# Nanobody mutations against a thioredoxin domain-containing protein

Target, a thioredoxin domain-containing protein from Pseudomonadota: MVRMNTPEASLGFKAPPFSIEFGGSMYSLSSVAGPSGTLVMFICNHCPYVKQIVRQLSKDVKLMQERGIGVVAVMPNDVSSYPEDSPEKMADFAQEYGFSFPYIYDADQRIAASYGAVCTPDFFGFDRNLELQYRGQFIDLASGTHDLLDAMLEIAGGRKVSRKQKPSIGCSIKWK

Starting binder, a 112-residue nanobody: EVQLVESGGGLVQAGGSLRLSCVASGIILSETSMAWYRQPPGNERDWVATIVEDKKFYADSVKGRFTVSRDNAKNTLYLQMNSLEPEDTATYYCWDYNNAIWGQGTLVTVSS

The predicted pose of the binder on its target:
């Protein structure tokens, strides 16, 4: 398992579209996007960095959704190398932590590739025009500040993200 | 200073081929994730292809026709474009995911 920091956000990067069938449903960027903004996040079940935050992440996302943020979580890993990340285990994980958003399997890894995701967790906060306004950590452990939540609420209000965006730290994506 | 410079664009007839180059300086290209994007006239930038480690990924609209590759000795990313269609007309950009930097772009015009 390789620890990895996300790069600095390229503000204004347009969200790449996607369309994928998973679990009998069709998911696309347009179907998951929200009227006030969109959060696309790359997570997996096995990563300790995701596990440390996932309970609070689930709670914070509900607050974002109340403000009109659409949310999708994408599992990008090669499941043959990490069977804990299998679609069956993804369903168990989502149920355990009460996900209020789709958690989809990027089986051919094209979503992760087109977004330039590097690790789990990796968070992409887009405004209502689907332009990147936040890419950084979920929470500042030193201060206890919920960096992602604060940024997404600013985005939902049509405001510029006011805080310096510190890298997310996670497990490197397992490419096939 | 990180810099990406695209070249190889031009006018080509439908069915033709072009090879685009993106020369990188200030980074080691083989150590970063790189992509090609394109911006059709009057439209947003669209993802075309990504290379990460030794894995290559393509948008559905170009799969089977375009190939991304790199030459580590020349620190250069390539996009080989075959069976070009008028819908491929766009300014093509290379993108460095790690440094969050674009090149200046090279125009490809495909005439019918």
């Amino acid at each position: 398992m390789v620890r990895m920091n996300t790069p600095e956000a390229s503000l204004g990067f347009k969200a790449p579209p996607f369309s994928i069938e998973f679990g009998g449903s069709m998911y696309s960027l347009s179907s998951v996007a929200g009227p006030s903004g969109t959060l696309v996040m790359f997570i997996c079940n096995h990563c300790p960095y995701v596990k440390q935050i996932v309970r609070q992440l689930s709670k914070d996302v509900k607050l974002m959704q109340e403000r009109g943020i659409g949310v999708v979580a994408v599992m990008p890993n090669d499941v043959s190398s990490y069977p804990e990340d299998s679609p069956e285990k993804m369903a168990d994980f989502a149920q355990e932590y009460g996900f209020s958003f789709p958690y989809i399997y990027d089986a051919d890894q094209r979503i992760a590739a087109s977004y330039g995701a590097v690790c789990t967790p990796d968070f992409f906060g887009f405004d209502r025009n689907l332009e990147l306004q936040y890419r950084g950590q979920f929470i500042d452990l030193a201060s206890g500040t919920h960096d992602l939540l604060d940024a997404m609420l600013e985005i939902a209000g049509g405001r510029k993200v006011s805080r310096k965006q510190k890298p997310s730290i996670g497990c490197s994506i397992k490419w096939k | 200073e990180v810099q990406l410079v695209e070249s190889g664009g031009g006018l080509v007839q439908a069915g033709g081929s072009l090879r685009l180059s993106c020369v990188a300086s200030g980074i080691i290209l083989s150590e970063t994730s790189m992509a090609w994007y394109r911006q059709p006239p009057g439209n947003e930038r669209d993802w075309v292809a990504t290379i990460v480690e030794d894995k290559k990924f393509y948008a559905d609209s170009v799969k089977g026709r375009f190939t991304v590759s790199r030459d580590n000795a020349k620190n250069t990313l390539y996009l080989q474009m075959n069976s070009l269609e008028p819908e491929d007309t766009a300014t093509y950009y290379c993108w460095d995911y790690n440094n969050a930097i674009w090149g200046q772009g090279t125009l490809v015009t495909v005439s019918s």

The site comprised a target helix carrying Arg110, Ala113, Ser114 and Tyr115, with neighbouring loop residues including Ser10, Phe13, Gln109, Gly116, Trp175 and Lys176. The binder's CDR2 loop lay against the helix and Trp175, its CDR3 loop reached Ser10 and Gly116, and its framework contributed a salt bridge from Asp60 to target Arg110.

All structures and binding changes were computed, with none measured in the laboratory. Numbering is sequential along each chain. Each candidate was built from and compared with the current lead, initially the starting binder.

## CDR2 and CDR3 along the target helix

Swapped into the current lead, alanine in place of Thr50 impaired predicted binding. This CDR2 threonine had packed against target Ala113 and hydrogen-bonded to its backbone. Alanine, smaller and without a hydroxyl, probably supplied too little contact, although no reliable pose emerged to confirm this.

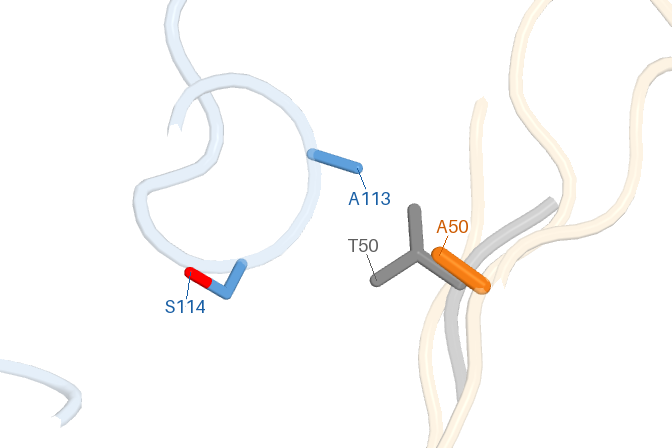
Alanine in place of Thr50 near target Ala113 and Ser114, with the old side chain gray, the new one orange and target residues blue. The close-ups each come from a single predicted structure, whose polar contacts are dashed; some don't hold up in repeat predictions, and the text doesn't count them.

With serine in place of Glu53 and histidine in place of Ala100, the modelled interaction was undermined. Glu53 in CDR2 had only grazed target Trp175, while Ala100 in CDR3 had rested on Ser10. The complex could not be modelled confidently, and neither mutation could be singled out.

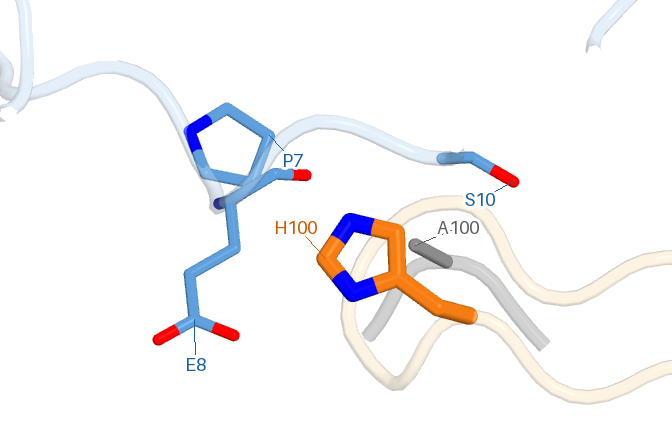
Histidine in place of Ala100 near target Pro7, Glu8 and Ser10.

The prediction for glycine in place of Thr50, together with tyrosine in place of Ala59, was a loss of binding. Ala59 in CDR2 had scarcely reached target Arg110, and glycine removed the side chain that met Ala113. No dependable pose resulted, echoing alanine at position 50, though the tyrosine may have contributed.

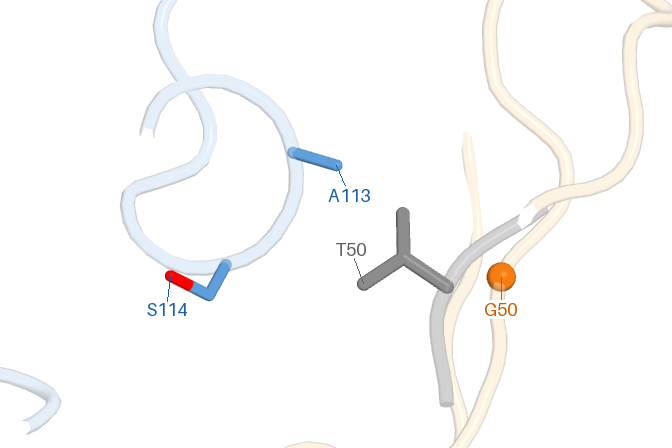
Glycine in place of Thr50 near target Ala113 and Ser114.

Within CDR3, phenylalanine in place of Tyr97 increased predicted affinity, and this candidate became the current lead. Tyrosine had hydrogen-bonded to the backbone of target Ala113 and Ser114 and packed against Ser114, Tyr115 and Gly116; phenylalanine lay against Gly116 and Val118. Framework Glu44 and Trp47 gained contacts with target Lys14 and Ala113, respectively. The hydrogen bonds may not have repaid the cost of removing water from the hydroxyl.

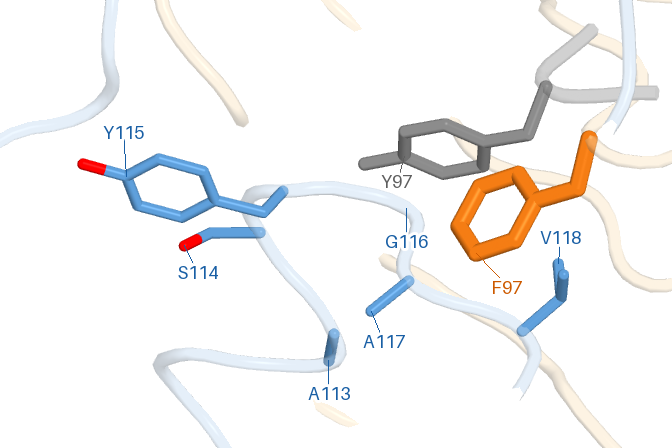
Phenylalanine in place of Tyr97 beside target residues Ala113 through Val118.

With isoleucine in place of Asn98, predicted affinity was essentially maintained, and the mutation was not kept. Both CDR3 side chains only brushed target Pro7 and Val118, with isoleucine also grazing Met4. The position seemed too peripheral to reward hydrophobicity, and a new salt bridge between binder Glu44 and target Lys14 brought no evident advantage.

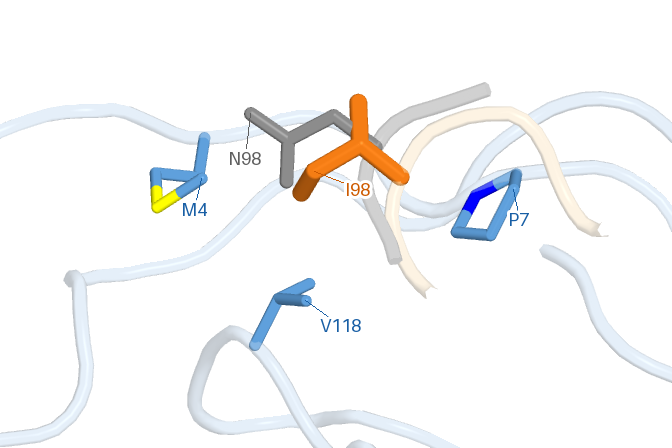
Isoleucine in place of Asn98 near target Met4, Pro7 and Val118.

## CDR2 between the helix and Trp175

The candidate with tryptophan in place of Phe57 and tyrosine in place of Phe97 looked like a large step backward in the model. Phe57 in CDR2 had packed among target Gln109, Ala113 and Trp175. No trustworthy pose remained. Because Tyr97 had been accommodated in the starting complex, the bulkier tryptophan was the likelier disruption.

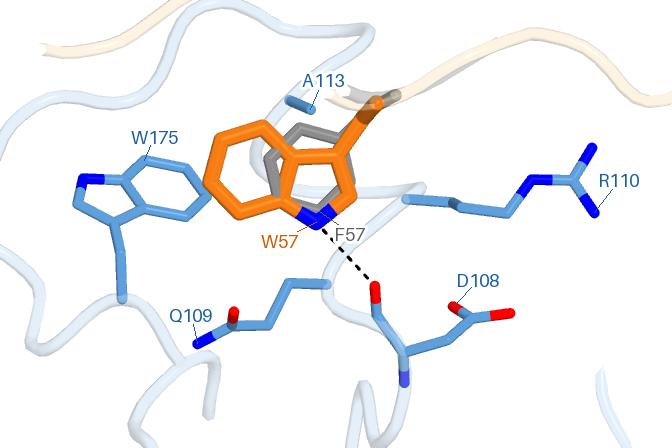
Tryptophan in place of Phe57 near target Gln109, Arg110, Ala113 and Trp175.

Introduced together, arginine in place of Lys55 and tyrosine in place of Phe97 impaired computed binding. Lys55 in CDR2 had hydrogen-bonded to the backbone of target Trp175 and Lys176; arginine kept the Lys176 bond and packed against both residues. Tyr97 recovered its hydrogen bonds, while binder Trp47 lost contact with target Arg110 and Ala113. The earlier comparison at position 97 suggested that tyrosine could account for the decline.

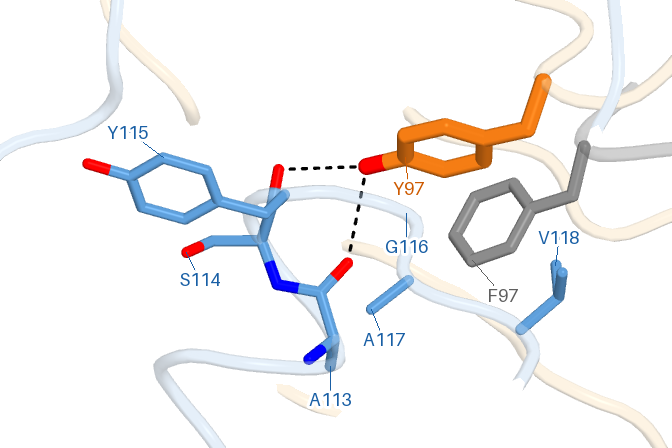
Tyrosine in place of Phe97 beside target residues Ala113 through Val118.

Due to asparagine in place of Phe57, the predicted interaction was severely undermined. No convincing complex was obtained. A small polar amide presumably could not replace the ring's broad packing against target Gln109, Ala113 and Trp175.

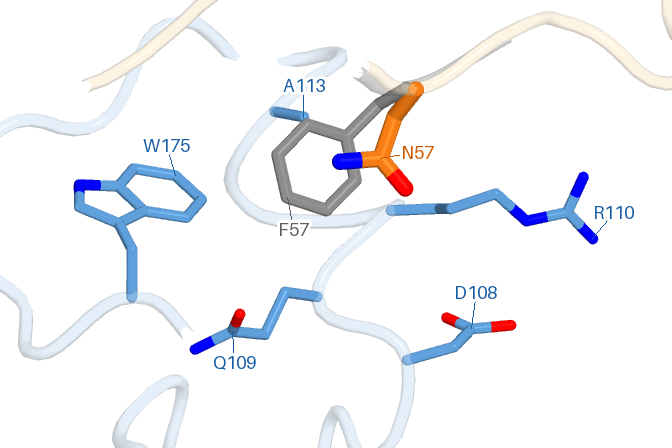
Asparagine in place of Phe57, overlaid on the earlier design's pose near target Gln109, Ala113 and Trp175.

The prediction for isoleucine in place of Thr50, with proline in place of Lys55, was a gain in binding, and both entered the current lead. Isoleucine gave up the hydrogen bond to target Ala113 but extended its packing to Ser114. Proline traded lysine's hydrogen bonds and Lys176 contact for packing on Trp175. Target Phe13 now met binder Trp95 and Phe97, while framework Tyr37 released Phe13 and Ser114. This candidate alone could not apportion the credit.

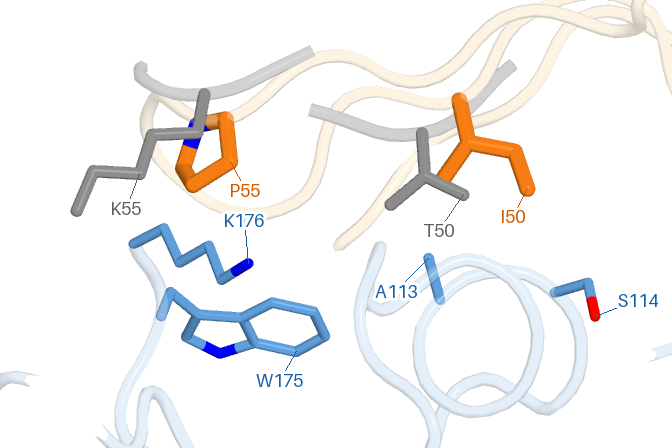
Isoleucine in place of Thr50 and proline in place of Lys55, with target Ala113, Ser114, Trp175 and Lys176.

## CDR1 and the surface facing Ala113

Within the binder, proline in place of Ser33 and threonine in place of Ile50 sharply decreased predicted affinity. Ser33 in CDR1 had made no consistent target contact, whereas Ile50 had covered Ala113 and Ser114. Without a credible pose, the two effects could not be separated.

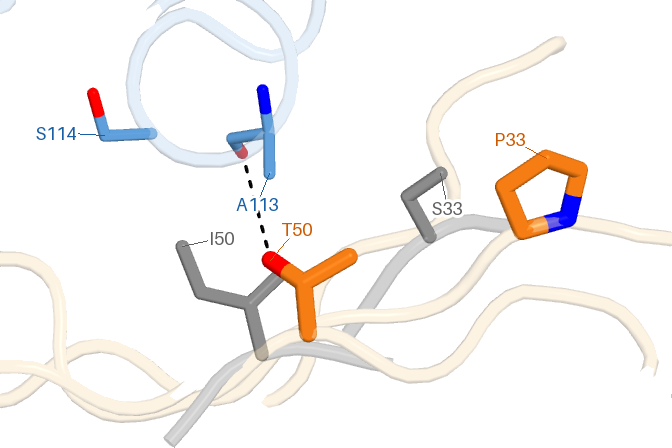
Threonine in place of Ile50 and proline in place of Ser33, with target Ala113 and Ser114.

With threonine in place of Ile50 and alanine in place of Asn98, computed affinity fell steeply. The binding mode became uncertain. Asn98 had barely reached target Pro7, so suspicion fell on the loss of isoleucine's packing against the helix.

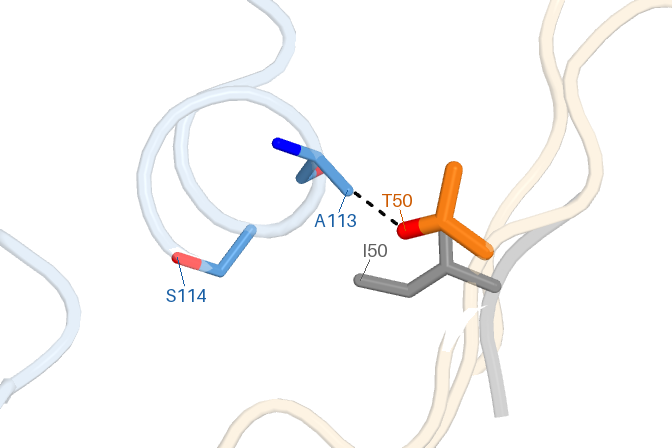
Threonine in place of Ile50 near target Ala113 and Ser114.

On its own, threonine in place of Ile50 looked like a major setback for predicted binding. The pose was again unreliable, so this mutation alone could explain the two preceding losses. Threonine had been workable alongside Lys55, but with Pro55 the interface apparently depended on isoleucine's larger nonpolar contact with target Ala113 and Ser114.

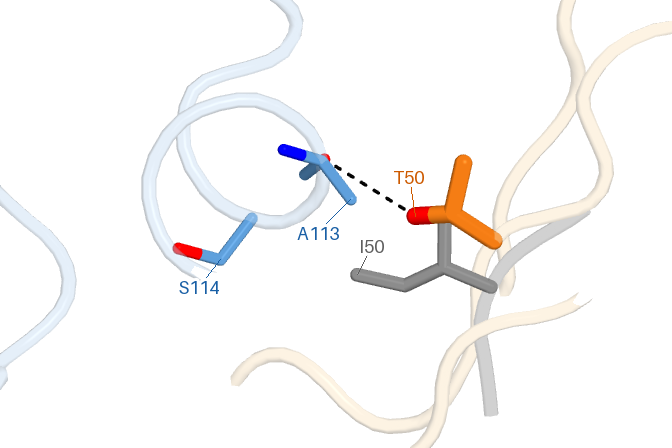
The single mutation to threonine in place of Ile50, beside target Ala113 and Ser114.

Swapped alone into the current lead, proline in place of Ser33 impaired modelled binding. Neither residue touched the target steadily, yet binder Phe97 lost its contact with target Phe13. Proline restricts the backbone and lacks an amide hydrogen, so it may have shifted neighbouring loops indirectly.

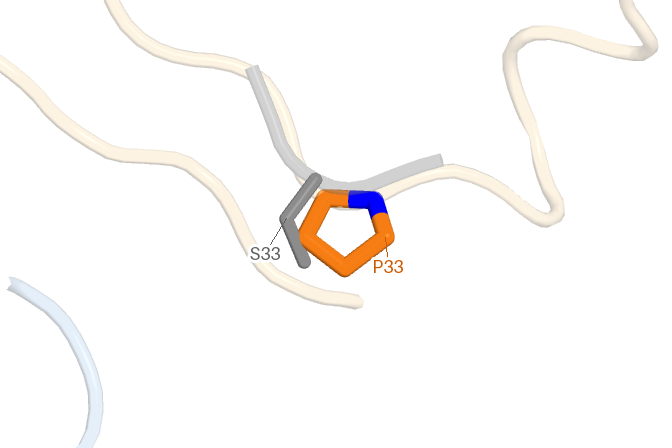
Proline in place of Ser33, with no target residue close enough to be drawn.

Due to phenylalanine in place of Ile50, the computed interaction was greatly weakened. No well-defined pose was found. The rigid ring was probably too large for the space against target Ala113 and Ser114, suggesting that shape mattered as well as hydrophobicity.

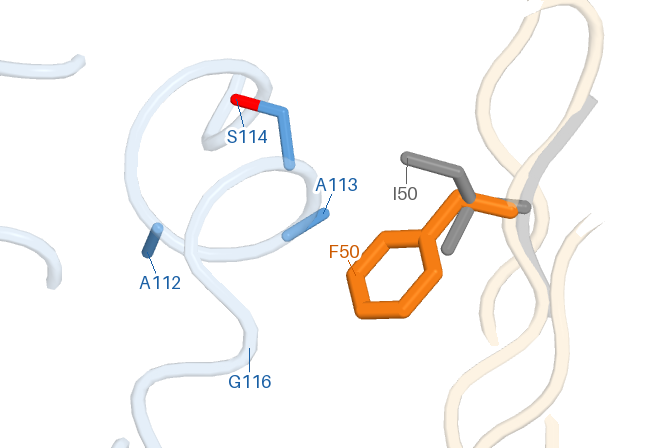
Phenylalanine in place of Ile50, overlaid on the earlier design's pose near target Ala113 and Ser114.

## CDR2 around Gln109 and Arg110

The prediction for tyrosine in place of Phe57, with aspartate in place of Ala59, was a large loss of binding. Phe57 had packed against target Gln109, Arg110, Ala113 and Trp175, while Ala59 only skimmed Arg110. No confident model resulted. An added hydroxyl might have fitted poorly among these residues, but the aspartate's role was not isolated.

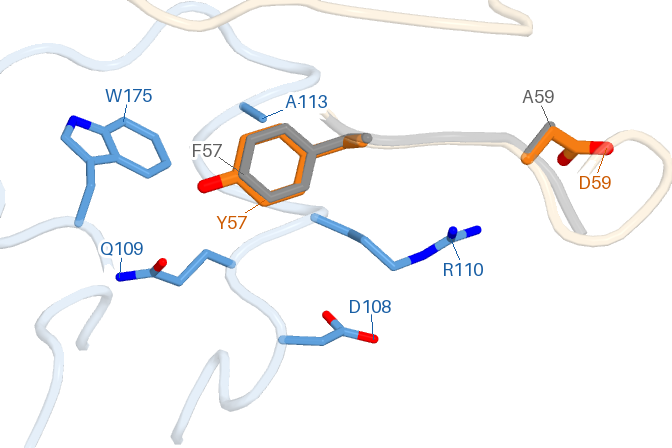
Tyrosine in place of Phe57 and aspartate in place of Ala59, overlaid on the earlier design's pose near target Gln109, Arg110, Ala113 and Trp175.

Within CDR2, arginine in place of Pro55 increased predicted affinity and was carried forward. Proline had packed on target Trp175; arginine hydrogen-bonded to Gln109 and lay against Lys176, while binder Glu53 took up packing on Trp175. Its long, hydrogen-bonding side chain apparently suited this polar patch, supporting the inference that Tyr97 had caused the earlier arginine candidate's decline.

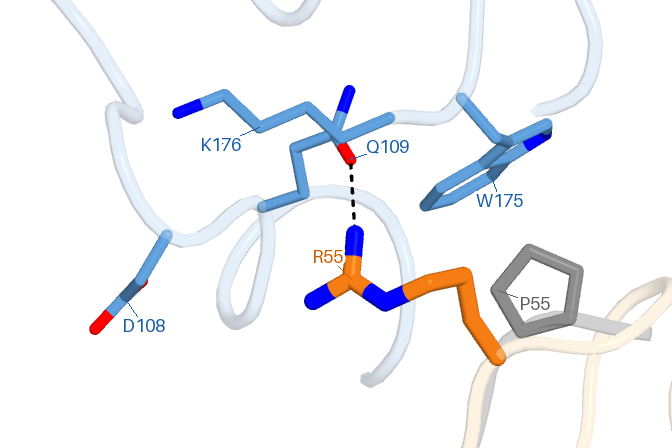
Arginine in place of Pro55 near target Asp108, Gln109, Trp175 and Lys176.

## The whole interface

The best design carried Ile50, Arg55 and Phe97. Its predicted binding was far better than that of the starting binder, with moderate confidence in the modelled interface.

Its sequence was: EVQLVESGGGLVQAGGSLRLSCVASGIILSETSMAWYRQPPGNERDWVAIIVEDRKFYADSVKGRFTVSRDNAKNTLYLQMNSLEPEDTATYYCWDFNNAIWGQGTLVTVSS

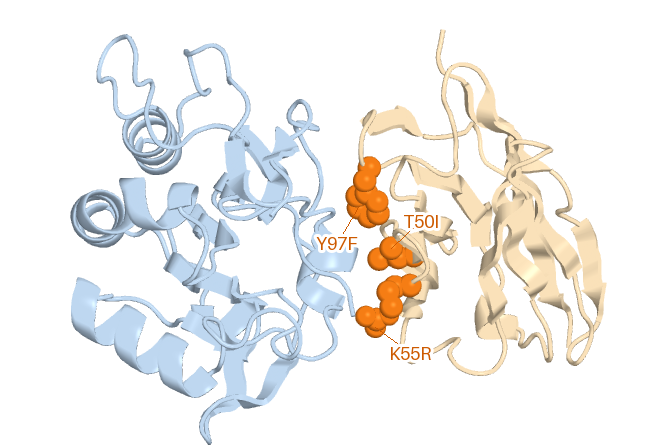
The whole final complex, with the target pale blue, the binder pale orange and side chains differing from the start as orange spheres.

The predictions favored close nonpolar packing on and around the target helix: a branched aliphatic residue at binder position 50 against Ala113 and Ser114, phenylalanine at 57 between the helix and Trp175, and phenylalanine at 97 against Phe13 and Ser114 through Gly116. Polar contacts flanked this core, with Arg55 reaching target Gln109 and framework Glu44 and Asp60 pairing with Lys14 and Arg110. Binder Trp47 on the helix and Trp95 on Ser10 also persisted, though neither was varied.

The predictions disfavored small or aromatic residues at position 50, a hydroxyl on the ring at 97 and proline at 33. Every candidate that replaced Phe57 fared much worse, although only asparagine was tested alone, and extra hydrophobicity at peripheral position 98 offered no predicted benefit.